# Design review: a minibinder against RNA polymerase III subunit RPC9

The target, DNA-directed RNA polymerase III subunit RPC9 from Guillardia theta: MEILDDCDAVLCNAEVLELVKSIQLEASKSGFQRPEVAVLTTNQVIQYLESSNSCNVTPNEVQQLYGELAKFPPLDGQEPLKKKELLNIANFRPTTLVSLYSIIDHAEARFGDDRLEQMIALVEKILSAPPEVESEEMEQMEEEEAS

The starting binder, 70 residues long: SRVLRVFMPRAYRDDVLDYAEQYLDNPGYFYDDDDDITDIFFVDDDGTLYFVFFEPDGTASVLILEFIDN

Modelled complex:
Amino acid sequence: MEILDDCDAVLCNAEVLELVKSIQLEASKSGFQRPEVAVLTTNQVIQYLESSNSCNVTPNEVQQLYGELAKFPPLDGQEPLKKKELLNIANFRPTTLVSLYSIIDHAEARFGDDRLEQMIALVEKILSAPPEVESEEMEQMEEEEAS
Amino acid sequence: SRVLRVFMPRAYRDDVLDYAEQYLDNPGYFYDDDDDITDIFFVDDDGTLYFVFFEPDGTASVLILEFIDN
């Protein structure tokens, strides 16, 4: 298959989930038989996205977040957030500086910790949180040690 | 653990249909009121999922969803 454009638009997890669910709904309405492999693979994608940190995030929330973060000022002489960095923020829903350091190249040099904390506040305000996981065994492992 | 890779390149309609034909056992087709194909979805031999949205200009947007091991 010859590719005309490497990637014209990049979908975030929330947009993929909404789109895949809408295609699945449309297929059920049409009554067309669908190959079992395609149905199973589509369900695996939905299950993956619904177990992710962005499972409750909506496309509208992502667009609101992009609007705030795209205009977020870097430190003098530094680069603003890149499209890939915005996408990873929307997909991972980072709530710690450590997570932001893994997502944003040279994050401290470009923004500084105070501005990165402001980004975290925006993420928590705009993007709907995943369900809380209440497991005494999992909480105990996280508090004491990771095996 | 698996990671989902997502990308959406553009391609020619006929190239996409020729590629999809290799997997005829698993494609789904959507049609408009004139029985023209508007969308397809299929899975290749590697388990990669494709959703294809055709445009009137003979091109398509190809949503590609691939699980990879990390």

The site combined the target's N-terminal loop, from Met1 to Leu11, with a largely hydrophobic helical face that included Val16, Leu19, Ile23, Ala38, Val45 and Tyr48. Glu26 and Arg34 formed a charged edge. The binder laid its sheet across the helices and paired its second strand with the loop.

All structures and binding outcomes here were computed, and none was measured. Each round was compared with the parent sequence, the best design up to that point. Throughout, binder residues are spelled out in full, and three-letter names belong to the target.

## The N-terminal loop and the helical face

Round 1 changed tyrosine 12 to tryptophan and phenylalanine 30 to leucine. The tyrosine had rested on target Leu4, and the phenylalanine on Ile23, Glu26, Ala27 and Arg34. The variant ranked far lower and could not be placed reliably on the target. Leucine may have covered too little of that broad patch, or tryptophan may have crowded the loop.

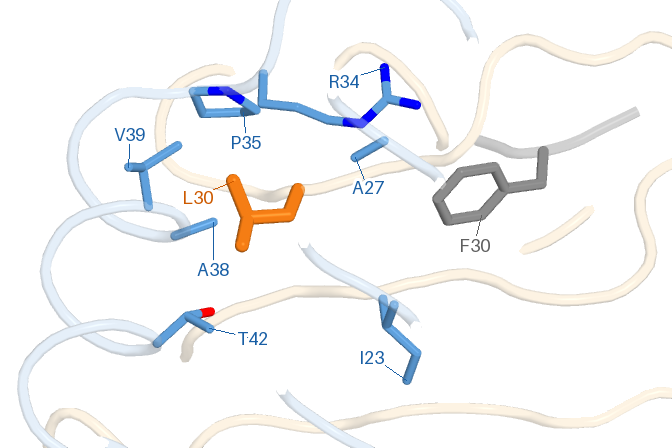
Phenylalanine 30 to leucine, overlaid on the parent's pose near Ile23, Ala27 and Arg34, with the old side chain gray, the new one orange and target residues blue. Throughout, dashed lines are the polar contacts of just the one model drawn; the text goes by what most predictions agree on, which may be fewer bonds.

Round 2 swapped leucine 4 to alanine, proline 9 to isoleucine, alanine 11 to arginine and leucine 65 to methionine. Leucine 4 had packed against Val45, Tyr48 and Leu49, with a backbone hydrogen bond to Tyr48. The proline had met Ile3, the alanine Met1, and leucine 65 both Val16 and Val45. By the model, binding became much less likely. No dependable pose emerged, perhaps because hydrophobic packing was disturbed at both ends of the site.

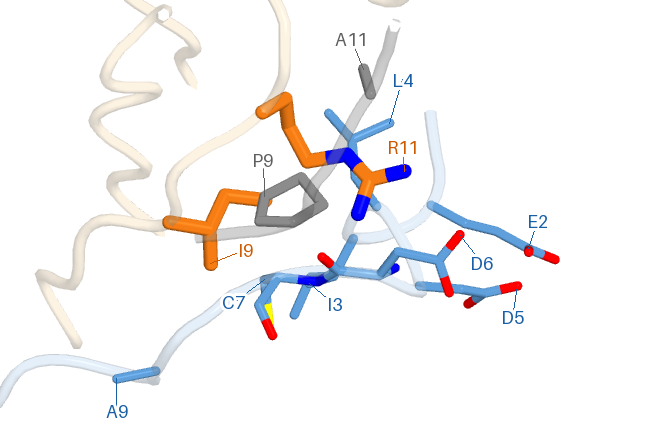
Alanine 11 to arginine and proline 9 to isoleucine, beside target Glu2, Ile3 and Leu4.

Round 3 took valine 6 to isoleucine, phenylalanine 7 to leucine, alanine 11 to methionine and aspartate 34 to asparagine. Only the valine, on Val16, and the alanine, on Met1, had held steady contacts. This design ranked higher and became the parent sequence. Isoleucine stayed on Val16, while methionine reached Ile3 as well as Met1. Longer nonpolar side chains plausibly buried more surface, though no swap was tested alone.

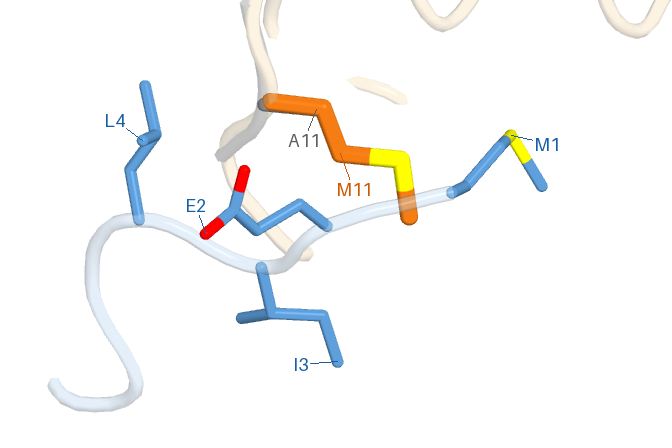
Alanine 11 to methionine, with target Met1 through Leu4.

In round 4, the swaps were valine 3 to isoleucine, at a spot that grazed Tyr48, and leucine 49 to threonine, where the leucine had lain on Thr41 and Thr42. The ranking fell steeply. Position 3 still only grazed Tyr48, but threonine lost Thr42 and hardly reached Thr41, suggesting that it was too short and polar for this spot.

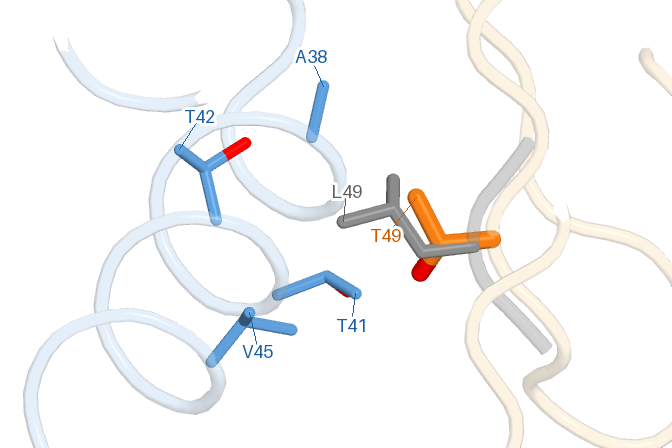
Leucine 49 to threonine, facing target Thr41, Thr42 and Val45.

Round 5 changed phenylalanine 41 to leucine and valine 43 to isoleucine. The ring had contacted Arg34 and Ala38, and the valine Val37, Ala38 and Thr41. The pair ranked lower. Isoleucine kept the valine's partners and leucine 63 gained Val16, but leucine 41 lost Ala38, so removing the ring was a plausible cost.

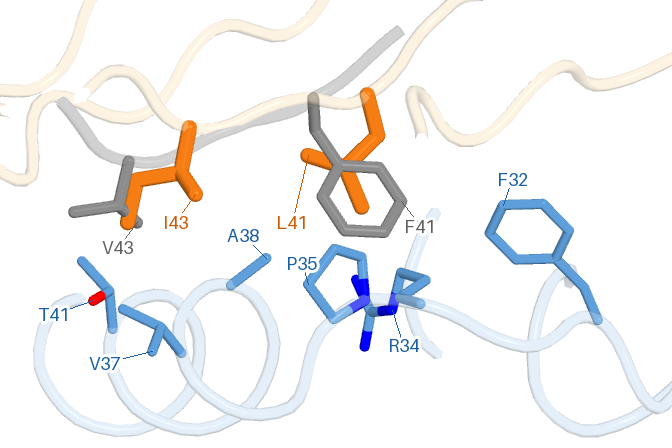
Valine 43 to isoleucine and phenylalanine 41 to leucine, near target Arg34, Val37, Ala38 and Thr41.

Round 6 replaced two first-strand residues: leucine 4 to methionine, against Val45, Tyr48 and Leu49, and isoleucine 6 to tyrosine, against Val16. The model judged this variant far less likely to bind and found no convincing arrangement for it. Tyrosine may have been too bulky beside Val16, though the methionine could also have contributed.

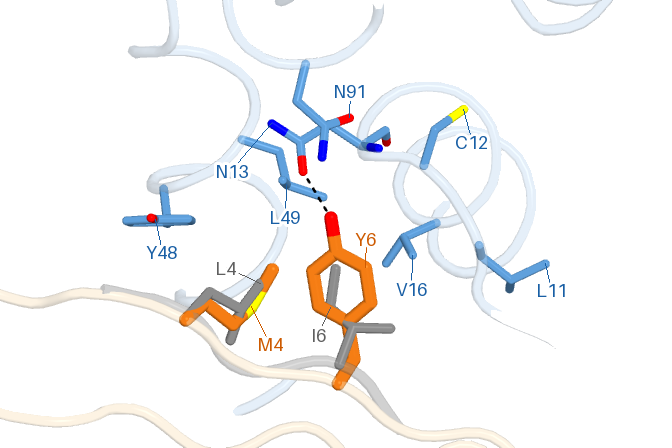
Isoleucine 6 to tyrosine and leucine 4 to methionine, near target Val16, Tyr48 and Leu49.

Round 7 combined methionine 11 to arginine with leucine 63 to proline. The methionine had covered Met1 and Ile3, while the leucine only brushed Leu11 and Leu19. The design ranked much lower, and its position on the target was uncertain. Arginine brought charge to a nonpolar contact, and proline, which lacks a backbone amide hydrogen, may have disrupted the sixth strand.

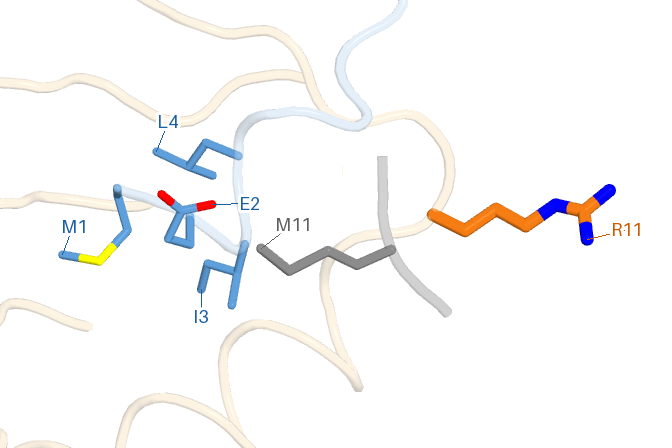
Methionine 11 to arginine, alongside target Met1 and Ile3.

## The surface around Ile23, Glu26 and Arg34

Round 8 swapped isoleucine 37 to valine, away from the interface, and phenylalanine 41 to tyrosine, at the contact with Arg34 and Ala38. The model found binding more likely, and both swaps were carried forward. Tyrosine packed only on Ala38. Elsewhere, methionine 8 gained Ala9 and a backbone hydrogen bond to Asp8, and proline 9 gained Asp6. The swapped residues' own contacts did not explain the improvement.

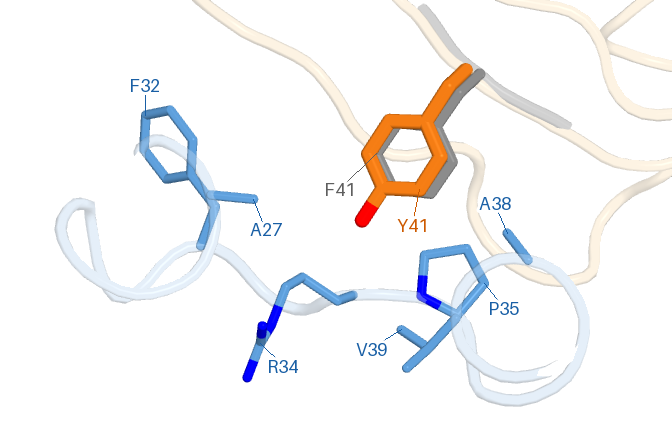
Phenylalanine 41 to tyrosine, near target Phe32, Arg34 and Ala38.

Round 9 changed leucine 24 to glutamate and phenylalanine 51 to tyrosine. The leucine had no lasting target contact, and the phenylalanine had sat on Val20 and Ile23. This variant ranked higher and took over as the parent sequence. Tyrosine 51 lay on Leu19 and Ile23. The loop contacts gained in round 8 gave way to methionine 8 on Val10 and arginine 10 on Asp5, and asparagine 26 made a backbone hydrogen bond with Arg34. In this design, tyrosine 41 packed on Ile23 and Glu26 and hydrogen-bonded to Glu26 and Arg34. A small reseating that satisfied the charged edge may account for the gain.

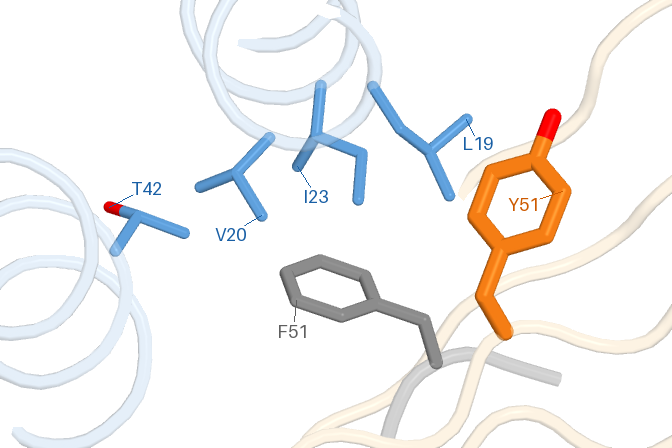
Phenylalanine 51 to tyrosine, among target Leu19, Val20 and Ile23.

Round 10 paired valine 3 to histidine, at the fringe of Tyr48, with tyrosine 41 to leucine, at the contact with Ile23, Glu26 and Arg34. The result ranked far below the parent sequence. Histidine remained peripheral. Leucine settled on Arg34 and Ala38 but had no hydroxyl for hydrogen bonding, and asparagine 26 also lost its bond to Arg34. Those polar losses were the likely cost.

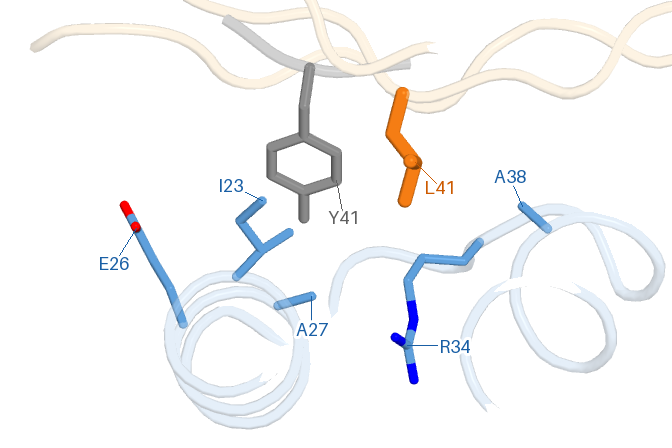
Tyrosine 41 to leucine, with target Ile23, Glu26, Arg34 and Ala38.

Round 11 took phenylalanine 42 to leucine and phenylalanine 54 to proline; neither ring had steadily touched the target. Predicted binding became far less likely. The new residues also stayed clear of the target. Arginine 10 gained a salt bridge to Asp8, but asparagine 26 lost Arg34 and phenylalanine 30 lost Glu26. The swaps may have distorted the sheet that held the contact residues in place.

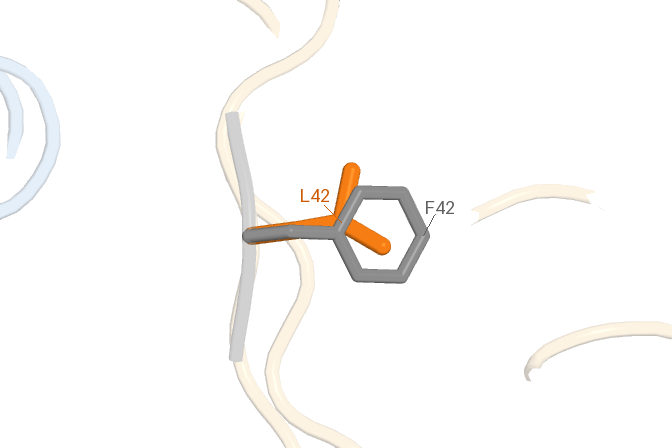
Phenylalanine 42 to leucine, with the old binder overlaid on the new pose and no target residue near enough to draw.

Round 12 combined tyrosine 41 to leucine, at the hydrogen bonds to Glu26 and Arg34, with phenylalanine 42 to leucine, outside the interface. It ranked much lower. Leucine 41 touched only Ala38, and the bond from asparagine 26 to Arg34 disappeared. Losing the polar contacts probably hurt, but a structural cost at position 42 was also possible.

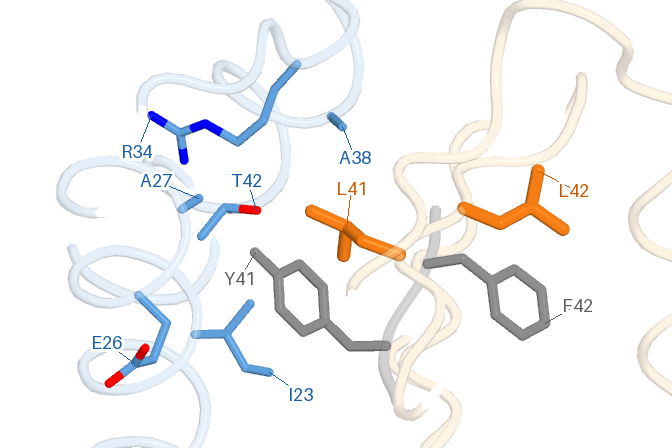
Tyrosine 41 to leucine and phenylalanine 42 to leucine, near target Glu26, Arg34 and Ala38.

## The strand pairing and the sheet's contacts

Round 13 swapped leucine 7 to phenylalanine, arginine 10 to phenylalanine, tyrosine 19 to methionine and phenylalanine 67 to serine. Leucine 7 had no regular partner. The arginine had packed on Leu4 and Asp5 and paired with their backbone, the tyrosine had met Met1, and phenylalanine 67 had covered Gln44, Val45 and Tyr48. The design dropped far down the ranking, with no trustworthy pose. Serine could not replace a ring's packing, and phenylalanine probably suited acidic Asp5 less well than arginine.

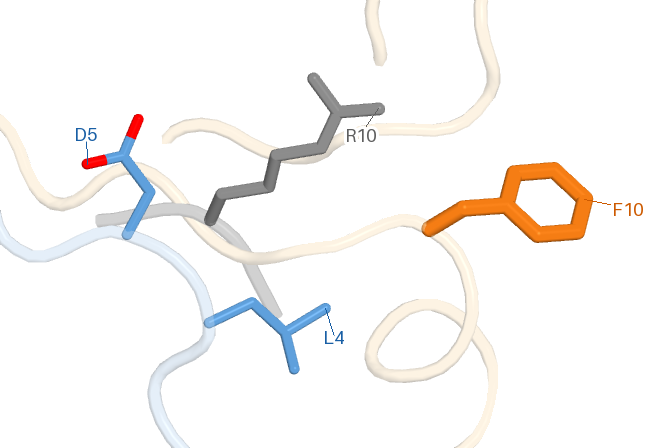
Arginine 10 to phenylalanine, overlaid on the parent's pose beside target Leu4 and Asp5.

Round 14 changed asparagine 26 to aspartate and tyrosine 41 to leucine. Both had hydrogen-bonded to Arg34, and the tyrosine had also engaged Ile23 and Glu26. The model rated the variant much less likely to bind. Aspartate formed no salt bridge to Arg34 and merely grazed Pro35, while leucine lay on Arg34 and Ala38. Packing apparently could not substitute for the hydrogen bonds.

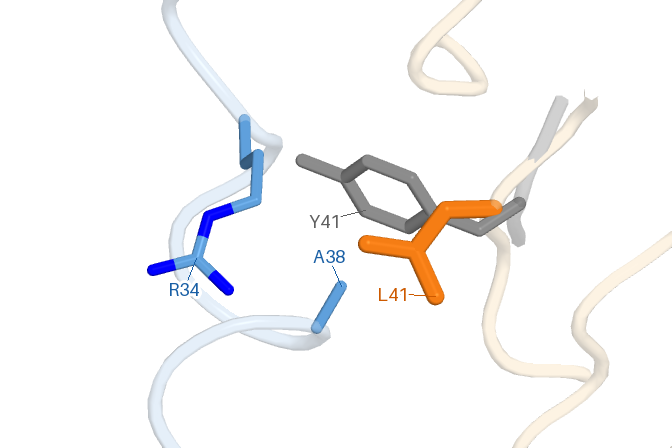
Tyrosine 41 to leucine near target Arg34 and Ala38, with the old binder overlaid on the new pose.

In round 15, the swaps were isoleucine 6 to phenylalanine, tyrosine 29 to phenylalanine, phenylalanine 30 to isoleucine and aspartate 45 to threonine. Position 6 had packed on Val16 and position 30 on Ile23 and Glu26, while positions 29 and 45 had skimmed Glu26 and Val37, respectively. This combination ranked far lower and gave no reliable complex. Excess bulk at position 6 and lost coverage at position 30 were both candidate causes.

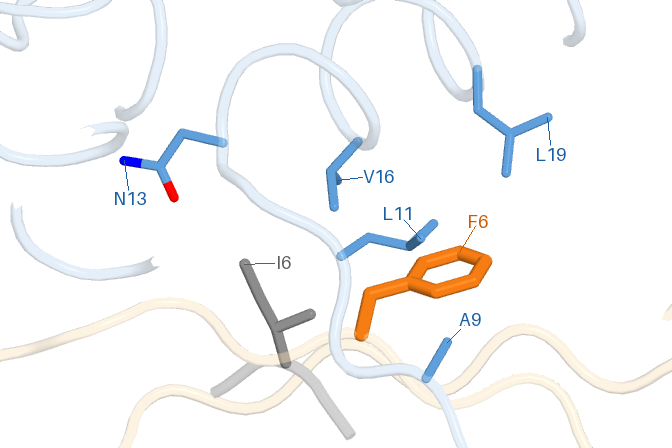
Isoleucine 6 to phenylalanine, near target Leu11, Asn13 and Val16.

Round 16 took tyrosine 41 to asparagine, opposite Ile23, Glu26 and Arg34, and leucine 65 to glycine, opposite Val16 and Val45. Binding was far less likely by the model, which could not settle on a pose. Asparagine probably lacked the tyrosine's reach, and glycine removed hydrophobic packing while being poorly suited to a strand.

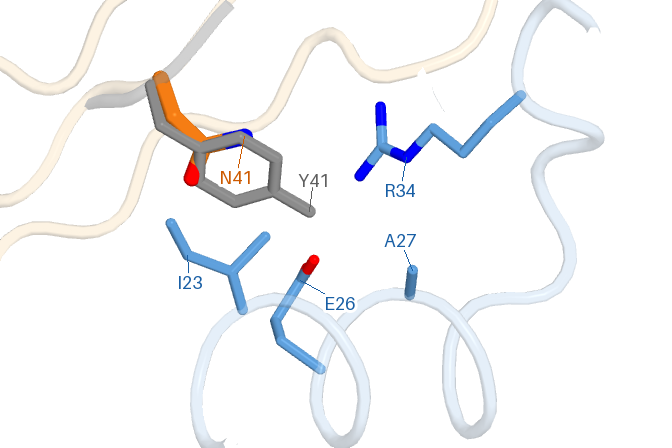
Tyrosine 41 to asparagine, overlaid on the parent's pose near target Ile23, Glu26 and Arg34.

Round 17 swapped aspartate 15 to tryptophan and phenylalanine 30 to isoleucine. The aspartate had lightly touched Met1 and Glu2, and the ring had rested on Ile23 and Glu26. The variant ranked lower. Tryptophan packed on Met1 and methionine 11 gained Ile3, but isoleucine scarcely reached the ring's partners. The bonds from tyrosine 41 to Glu26 and asparagine 26 to Arg34 also vanished, apparently outweighing the gains at the loop.

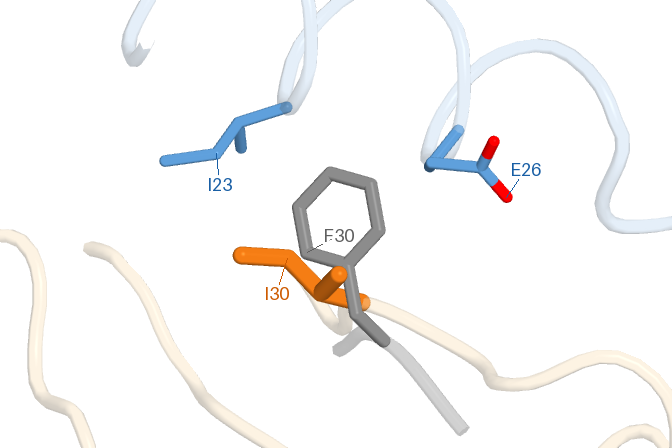
Phenylalanine 30 to isoleucine beside target Ile23 and Glu26, with the old binder overlaid on the new pose.

Round 18 changed leucine 4 to serine, aspartate 15 to asparagine, asparagine 26 to tyrosine and threonine 59 to isoleucine. In that order, the old residues had packed on Val45, Tyr48 and Leu49, brushed Met1 and Glu2, bonded to Arg34, and rested on Leu4. The design ranked much lower. It adopted a different pose, with serine just reaching Tyr48, asparagine grazing Asp6, and the other two out of steady contact. Losing the hydrophobic anchor at position 4 may have let it slip.

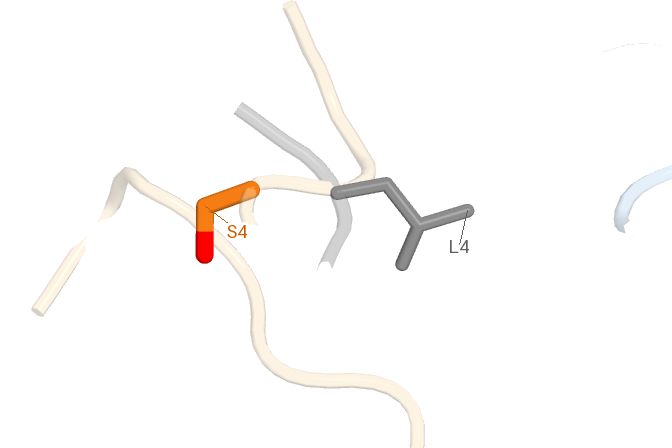
Leucine 4 to serine, with the old binder overlaid on the new pose and no target residue within drawing range.

Round 19 combined isoleucine 6 to tryptophan, at the Val16 contact, with glycine 47 to histidine, where a backbone hydrogen bond had reached Thr41. By the model, the variant was far less likely to bind. Tryptophan spread over Leu11, Cys12, Asn13, Val16 and Leu49 and hydrogen-bonded to the Leu11 backbone. However, histidine lost the Thr41 bond, asparagine 26 lost Arg34, and the loop contacts shifted. Either larger side chain may have pushed the sheet out of its seat.

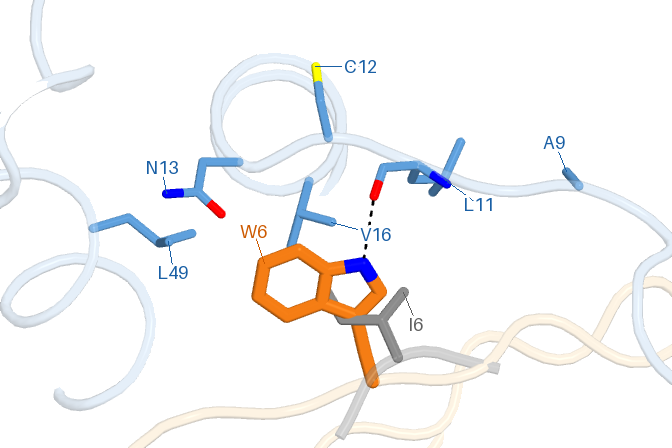
Isoleucine 6 to tryptophan, among target Leu11, Asn13, Val16 and Leu49.

## The whole interface

The best design came from round 9 and carried the swaps of rounds 3, 8 and 9. It ranked far higher than the start, with a confidently predicted interface.

Its sequence: SRVLRILMPRMYRDDVLDYAEQYEDNPGYFYDDNDDVTDIYFVDDDGTLYYVFFEPDGTASVLILEFIDN

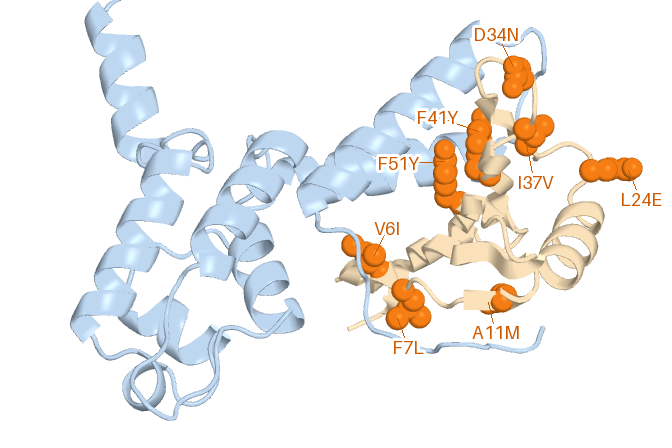
The final complex, with the target pale blue, the binder pale orange and side chains that differ from the start as orange spheres.

Every round changed several residues, so preferences at single positions remained inferences. On the helical face, the predictions favored nonpolar coverage: leucine 4, leucine 65 and phenylalanine 67 around Val45 and Tyr48, a modest branched side chain such as isoleucine 6 on Val16, and valine 43 and leucine 49 by Thr41. Around Ile23 they favored rings, with phenylalanine 30, tyrosine 51 and a tyrosine 41 able to hydrogen-bond to Glu26 and Arg34. At the N-terminal loop they favored backbone pairing through arginine 10 and a nonpolar methionine 11 on Met1. The best design also kept backbone bonds from asparagine 26 and proline 27 to Arg34, and from glycine 47 to Thr41.

The predictions argued against aromatics at position 6, arginine at 11, loss of the ring at 30 or 41, small side chains in place of the hydrophobic anchors, and new prolines or glycines in the strands. Extra contacts in one place did not rescue designs that lost the hydrogen bonds at the charged edge.